# Fitting a nanobody to an HPt domain protein

The target, an HPt domain-containing protein from Arthrobacter: MIPALDAFAFEILAEDLGTDDASDFLTSFEALLTGRIQRIERALQAQDEEAITEALLSLQASAAMAGAAQLQASATHALMQQPMRSTPPGPLVRKLQGQADMFKDALVTFHHIGYSPITHMHMPPRSKLS

The starting nanobody: QWQLVESGGGLVQAGGSLRLSCTASGFTSSRYLMGWYRQTAGNEREWVAFILPSRVTKYADSVKGRFTISRDNAKNTVYLQMNSLKPEDTAVYYCATIRVFVTPDPDDRDYWGQGTPVTVSS

Folding the sequences together gives this model.
């Protein structure tokens, strides 16, 4: 199962940045998600292959850095379609919005407890990540 | 007014090395994830390597151990050292800057280079 927020990826990021800076990065990533998804939608509606590519790559790279594994996987899958402009905008956008909501929920719980995302329920503060 | 200047592409034999660089001007790169995408001959588009202002990195699995990304924040420049090159690395490499922090400035945007071609011959 692909998590909404990969807690292991956060631990690696926090090891390098410090916990506060890693948390700020995730908060900023979440805050930008609505705009990124709208950008993808507009590019698909315009059938502009380059704009679609740039919008999907932007989501893919930022999601990879944030540990947003579901969003990363969906952006990766969309980039593999040939041509990308034939992808129906509605289903992809709804999928990304749902994954963004799951990431937001995971991040809220993560900030509340300072540990692994709630989406797994089995990742307590000082135990193994599931 | 903003600009990304890419350099370092070219033709190289398999097993060889190239170093790409990308310099941002007209904006401050300290808020941006910077790095590289590539588009291969089959029109596959994939991210390659990205680096935060703090120098935390991520690599695509296909390049781990062979490519190294680094940045000089004072020069607004990101570098990609590509070692042990394979014919599969043949692509147009695009520098990208991706906004990763919320700011009050509504003009903060992603920026993209024009690409630099890399050809790895067998």
């Amino acid at each position: 199962m692909i998590p909404a927020l990969d807690a292991f990826a956060f631990e690696i990021l926090a090891e390098d940045l410090g916990t506060d800076d890693a948390s700020d990065f995730l908060t900023s990533f979440e805050a930008l998600l609505t705009g990124r998804i709208q950008r993808i939608e507009r590019a698909l509606q315009a059938q502009d292959e380059e704009a679609i590519t740039e919008a999907l790559l932007s989501l893919q790279a930022s999601a990879a850095m944030a540990g947003a594994a579901q969003l990363q996987a969906s952006a990766t899958h969309a980039l593999m379609q040939q041509p990308m402009r034939s992808t129906p905008p509605g289903p992809l956008v709804r999928k990304l919005q749902g994954q963004a909501d799951m990431f937001k929920d995971a991040l809220v719980t993560f900030h509340h407890i300072g540990y692994s995302p709630i989406t797994h329920m089995h990742m307590p503060p000082r135990s193994k990540l599931s | 007014q903003w600009q990304l200047v890419e350099s370092g592409g070219g033709l190289v034999q398999a097993g060889g090395s190239l170093r790409l660089s990308c310099t941002a001007s007209g904006f401050t790169s300290s808020r941006y994830l910077m790095g590289w995408y590539r588009q291969t001959a089959g029109n596959e588009r994939e991210w390659v390597a990205f680096i935060l202002p703090s120098r935390v990195t991520k690599y695509a699995d296909s390049v781990k151990g062979r490519f190294t990304i680094s940045r000089d924040n004072a020069k607004n420049t990101v570098y990609l050292q590509m070692n042990s090159l394979k014919p599969e690395d043949t692509a147009v490499y695009y520098c990208a800057t991706i906004r990763v922090f919320v700011t009050p400035d509504p003009d903060d945007r992603d920026y993209w280079g024009q690409g630099t071609p890399v050809t790895v011959s067998s």

The site lies on the target's helices. It offers a hydrophobic patch around Phe25, Ala61 and Met65, an acidic Asp16, and the basic pair Arg36 and Arg39. The nanobody meets it with framework residues and three loops, CDR1, CDR2 and CDR3.

Every structure and every effect on binding described here comes from computation, not experiment. Residues are numbered sequentially along each chain, not by an antibody scheme. All mutations are in the binder, and each mutant is built from and compared with the parent sequence, the best design so far.

## The CDR3 loop

Problem: Binder Ile98 rests against target Ser58, and Val100 against target Phe25. Will the target be bound less tightly after I98H and V100M?

Solution: Yes, far less tightly in the prediction, with no reliable binding arrangement. The larger side chains may not fit, though either could be responsible.

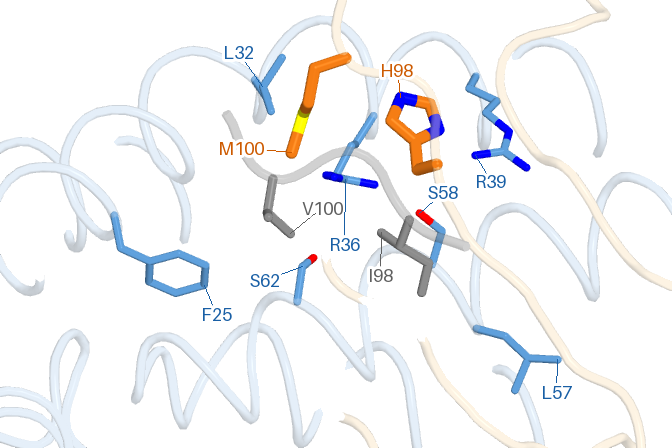
I98H and V100M overlaid on the parent pose near target Phe25 and Ser58, with old side chains gray, new ones orange and target residues blue. Throughout, dashed lines are the polar contacts of just the one model drawn; the description keeps to bonds found in a majority of the models.

Problem: Binder Arg99 touches target Leu32 and makes a backbone hydrogen bond to target Arg36. Binder Asp110 forms salt bridges with target Arg36 and Arg39 and hydrogen-bonds to target Ser58. Would you expect R99T and D110Y to help engagement?

Solution: No, they should hinder it severely, and no dependable pose emerges. Losing the negative charge facing the arginines is a plausible cause.

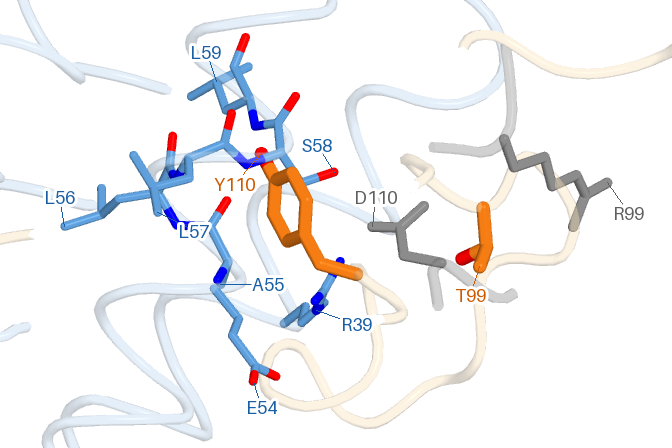
R99T and D110Y overlaid on the parent pose near target Arg39 and Ser58.

Problem: Binder Phe101 contacts target Phe25, while Val102 contacts target Ser28 and Leu32. Is F101Y with V102P a downgrade?

Solution: No, it is a predicted upgrade and becomes the parent sequence. Tyr101 touches target Phe25 and Ser28, and Pro102 keeps only Ser28. Tyrosine's extra reach or proline's stiffening of the loop may help.

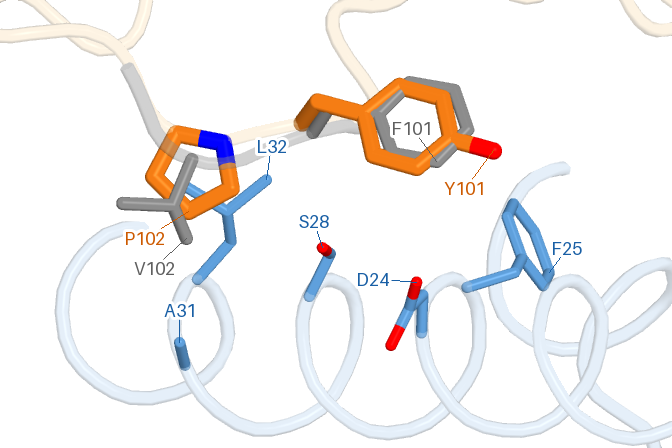
F101Y and V102P beside target Phe25, Ser28 and Leu32.

## CDR2 and CDR3 together

Problem: Binder Val56 lies against target Asp16 and Leu17, and Tyr101 against target Phe25 and Ser28. Do V56S and Y101F make a stronger binder?

Solution: No, the mutant is modelled as weaker. Ser56 hydrogen-bonds to target Asp16 but leaves Leu17, which binder Ser54 picks up. Phe101 keeps tyrosine's partners, so the contacts offer no clear explanation.

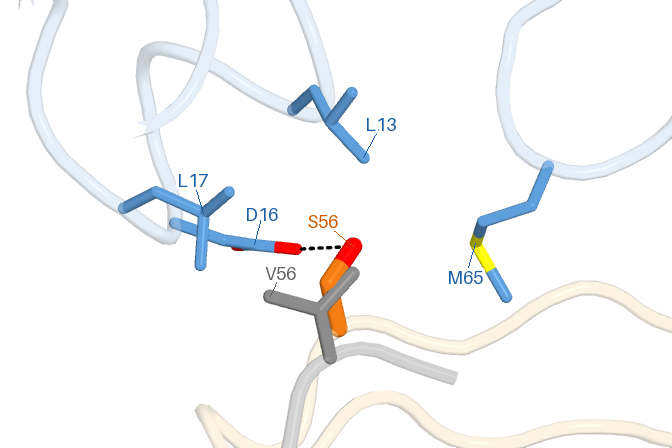
V56S beside target Asp16 and Leu17.

Problem: Binder Leu52 sits on target Phe25 and Met65, while Asp108 grazes target Gly35 and Arg39. Is binding preserved with L52M and D108E?

Solution: Yes, predicted binding is essentially preserved, and the parent sequence stays. Met52 keeps both partners, probably because it is similarly hydrophobic, and Glu108 makes no lasting contact.

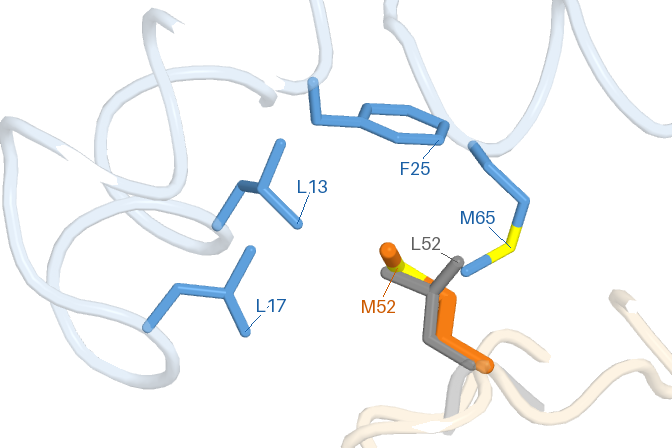
L52M beside target Phe25 and Met65.

## Across the helical face

Problem: Binder Pro102 touches target Ser28, and Asp110 holds target Arg36, Arg39 and Ser58. Will the target be bound less tightly after P102V and D110I?

Solution: Yes, computed binding falls sharply, leaving the pose uncertain. Valine was accommodated at 102 in the starting design, so suspicion falls on isoleucine, which cannot replace aspartate's polar bonds.

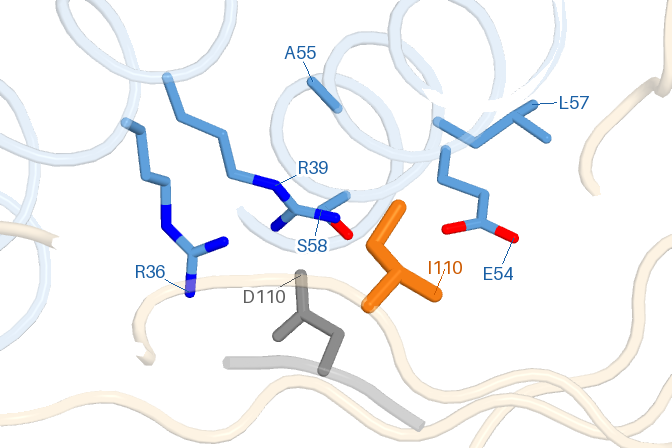
D110I overlaid on the parent pose near target Arg36, Arg39 and Ser58.

Problem: Binder Ile98 meets target Ser58, and Tyr101 meets target Phe25 and Ser28. Would you expect I98L and Y101F to help engagement?

Solution: No, they are expected to hinder it greatly, and the binder cannot be placed reliably. Position 98 may need isoleucine's particular branching, although losing the tyrosine hydroxyl could contribute.

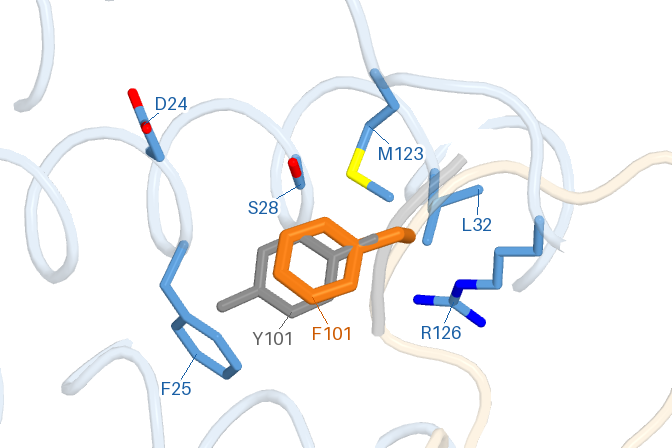
Y101F beside target Phe25 and Ser28.

Problem: Binder Leu33, in CDR1, covers target Ala61 and Met65, while Tyr101 contacts target Phe25 and Ser28. Should L33N with Y101H be considered a downgrade?

Solution: Yes, a large predicted downgrade, without a trustworthy pose. Both mutations bring more polar side chains to hydrophobic surface, where burying them is probably costly.

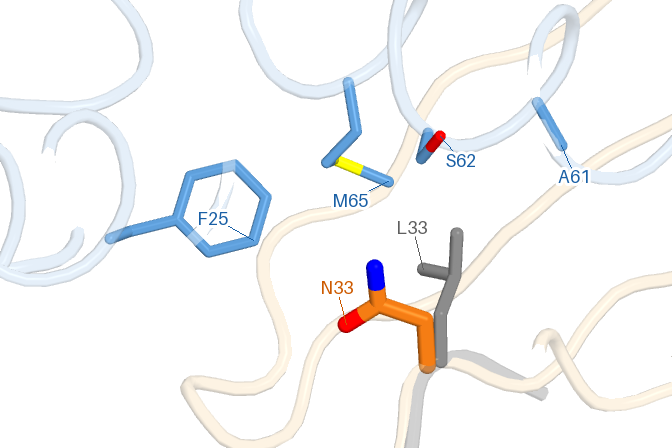
L33N overlaid on the parent pose near target Ala61 and Met65.

Problem: Binder Ser54 brushes target Leu17, and Asp110 pairs with target Arg36 and Arg39. Do S54R and D110K make a stronger binder?

Solution: No, the prediction is far weaker, with no settled arrangement. Lysine is probably repelled by the target's arginines, and the bulk of Arg54 may add trouble.

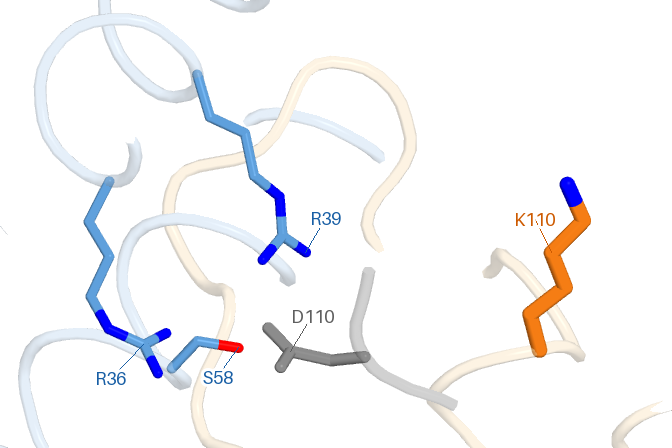
D110K overlaid on the parent pose near target Arg36 and Arg39.

Problem: Binder Thr57 only skims target Met65, whereas Asp110 bonds to target Arg36, Arg39 and Ser58. Is binding preserved with T57V and D110S?

Solution: No, modelled binding is greatly reduced and the pose is unresolved. Serine can hydrogen-bond but has no charge, suggesting that polarity alone is insufficient at 110.

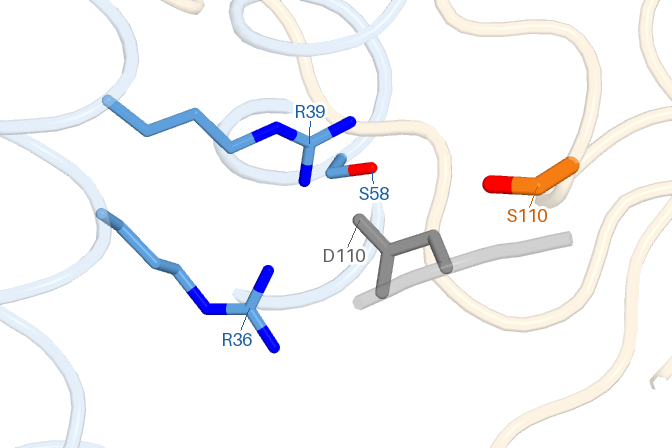
D110S overlaid on the parent pose near target Arg36, Arg39 and Ser58.

## The edges of the site

Problem: Binder Pro53 has no stable target contact, and Val56 touches target Asp16 and Leu17. Will the target be bound less tightly after P53G and V56S?

Solution: No, it is predicted to be bound more tightly, and both mutations enter the parent sequence. Ser56 hydrogen-bonds to target Asp16, which binder Arg55 now also touches, although binder Asp110 loses its bridge to target Arg36. V56S fared worse alongside Y101F, so either glycine helps the loop accommodate serine or Y101F may have caused that earlier loss.

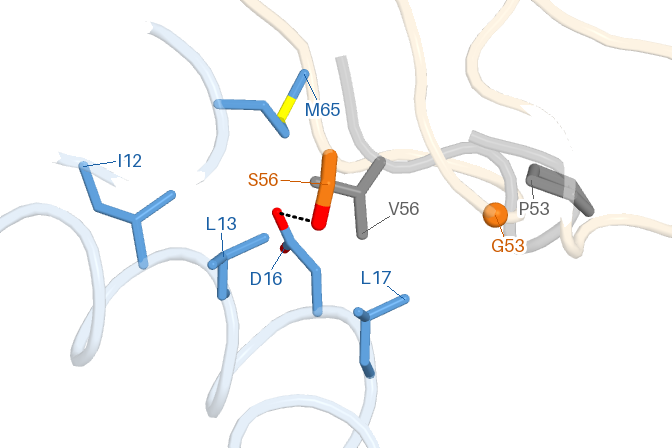
P53G and V56S near target Asp16 and Leu17.

Problem: Binder Pro102 now touches target Ser28 and Leu32, while Pro104 has no consistent partner. Would you expect P102K and P104S to help engagement?

Solution: No, predicted engagement seems unaffected, and neither is kept. Lys102 only grazes target Ala31 and Leu32, and Ser104 finds no partner. Proline therefore appears dispensable at both positions.

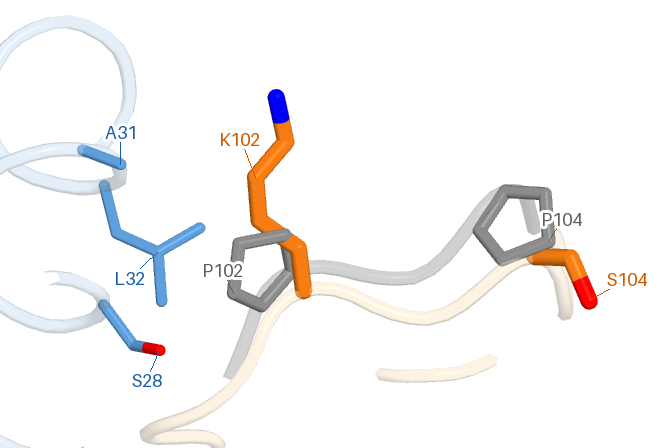
P102K and P104S near target Ser28, Ala31 and Leu32.

Problem: Binder Ser56 hydrogen-bonds to target Asp16, and Asp110 bonds to target Arg39 and Ser58. Is S56M with D110F a downgrade?

Solution: Yes, a steep computed downgrade. The binder shifts, putting Met56 on target Ala9, Ile12 and Met65, and Phe110 on target Leu57 with a backbone hydrogen bond to Glu54. Binder Ser54 takes up bonding to target Asp16, but binder Leu52 leaves target Phe25. The new contacts apparently cannot repay losses that include the salt bridge.

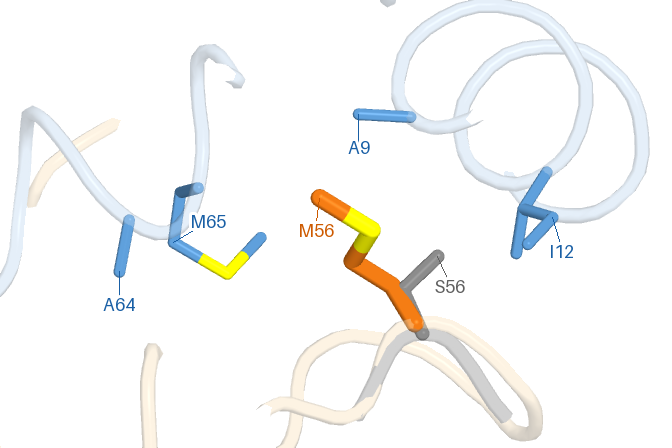
S56M near target Ala9, Ile12 and Met65, with the old binder overlaid on the new pose.

## The hydrophobic patch and its surroundings

Problem: Binder Leu52 spans target Phe25 and Met65, while Arg109 makes no lasting contact. Do L52A and R109K make a stronger binder?

Solution: No, a weaker one is predicted. Ala52 keeps target Met65 but loses Phe25, and Lys109 has no partner. Alanine is probably too short to cover the patch.

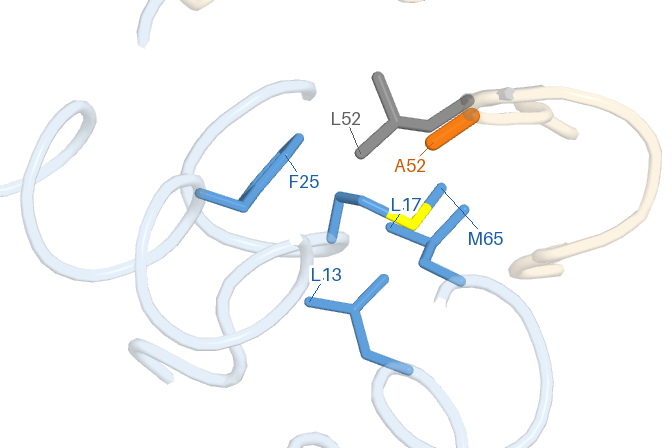
L52A near target Phe25 and Met65.

Problem: Binder Leu33 contacts target Ala61, Ser62 and Met65, and Ser56 bonds to target Asp16. Is binding preserved with L33G and S56F?

Solution: No, predicted binding drops greatly. Gly33 scarcely reaches target Met65, while Phe56 spreads over target Ile12, Leu13, Asp16 and Met65. Binder Phe50 and Lys58 lose contacts, and Asp110 loses its salt bridge. Removing leucine may leave a hollow that packing elsewhere cannot offset.

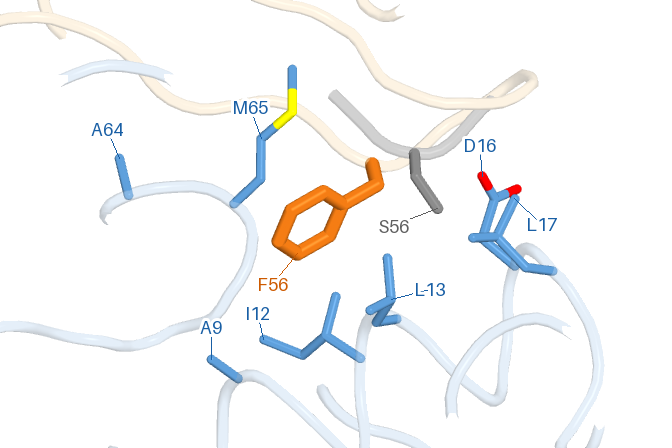
S56F beside target Ile12, Leu13, Asp16 and Met65.

Problem: Binder Ile51 lightly touches target Met65, and Leu52 rests on target Phe25 and Met65. Will the target be bound less tightly after I51L and L52F?

Solution: No, about equally tightly in the model, so the parent sequence stands. Leu51 remains marginal, Phe52 adds target Leu17, and binder Ser54 and Arg55 gain hydrogen bonds to target Asp16. Position 52 seems to accept various large hydrophobic side chains, but extra contacts do not guarantee a gain.

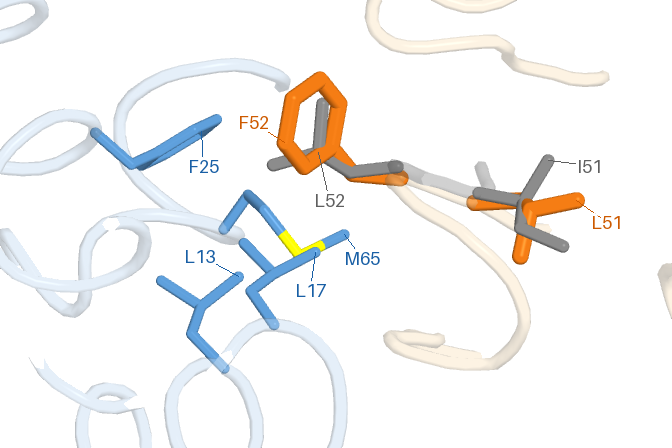
I51L and L52F near target Leu17, Phe25 and Met65.

Problem: Binder Asp107 and Arg109, in CDR3, make no steady contact with the target. Would you expect D107E and R109K to help engagement?

Solution: Yes, they are predicted to help, and both are kept. Neither new side chain holds the target, so the contacts do not explain the gain.

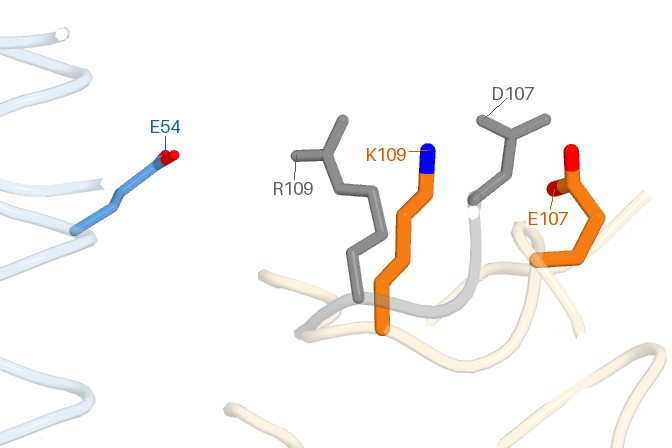
D107E and R109K shown with target Glu54.

## The whole interface

The best design carries P53G, V56S, F101Y, V102P, D107E and R109K, and is predicted to bind far better than the start.

Its sequence: QWQLVESGGGLVQAGGSLRLSCTASGFTSSRYLMGWYRQTAGNEREWVAFILGSRSTKYADSVKGRFTISRDNAKNTVYLQMNSLKPEDTAVYYCATIRVYPTPDPEDKDYWGQGTPVTVSS

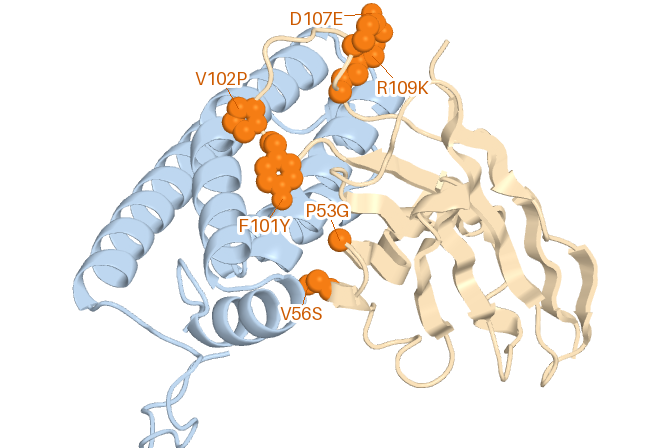
The final complex, with the target pale blue, the binder pale orange and side chains that differ from the start as orange spheres.

Because mutations come in pairs, the preferences of single positions are inferences. The predictions most consistently favor aspartate at binder position 110, facing target Arg39 and Ser58. Every mutant replacing it fares far worse, whether the substitute is hydrophobic, polar or positive.

They also favor hydrophobic cover over target Phe25, Ala61 and Met65, supplied by binder Leu33 and by leucine, methionine or phenylalanine at 52. In CDR3 they favor keeping Ile98, Arg99, Val100 and Tyr101, while 102 and 104 look permissive. Near target Asp16, they prefer binder Ser56 accompanied by Gly53. Binder framework residues Tyr37, Arg45, Trp47 and Trp112 also contact the target, but go untested.

The changes to avoid, by these predictions, are removing the charge at 110, shrinking 33 or 52, making 33 polar, and probably reshaping 98 or putting a bulky side chain at 56.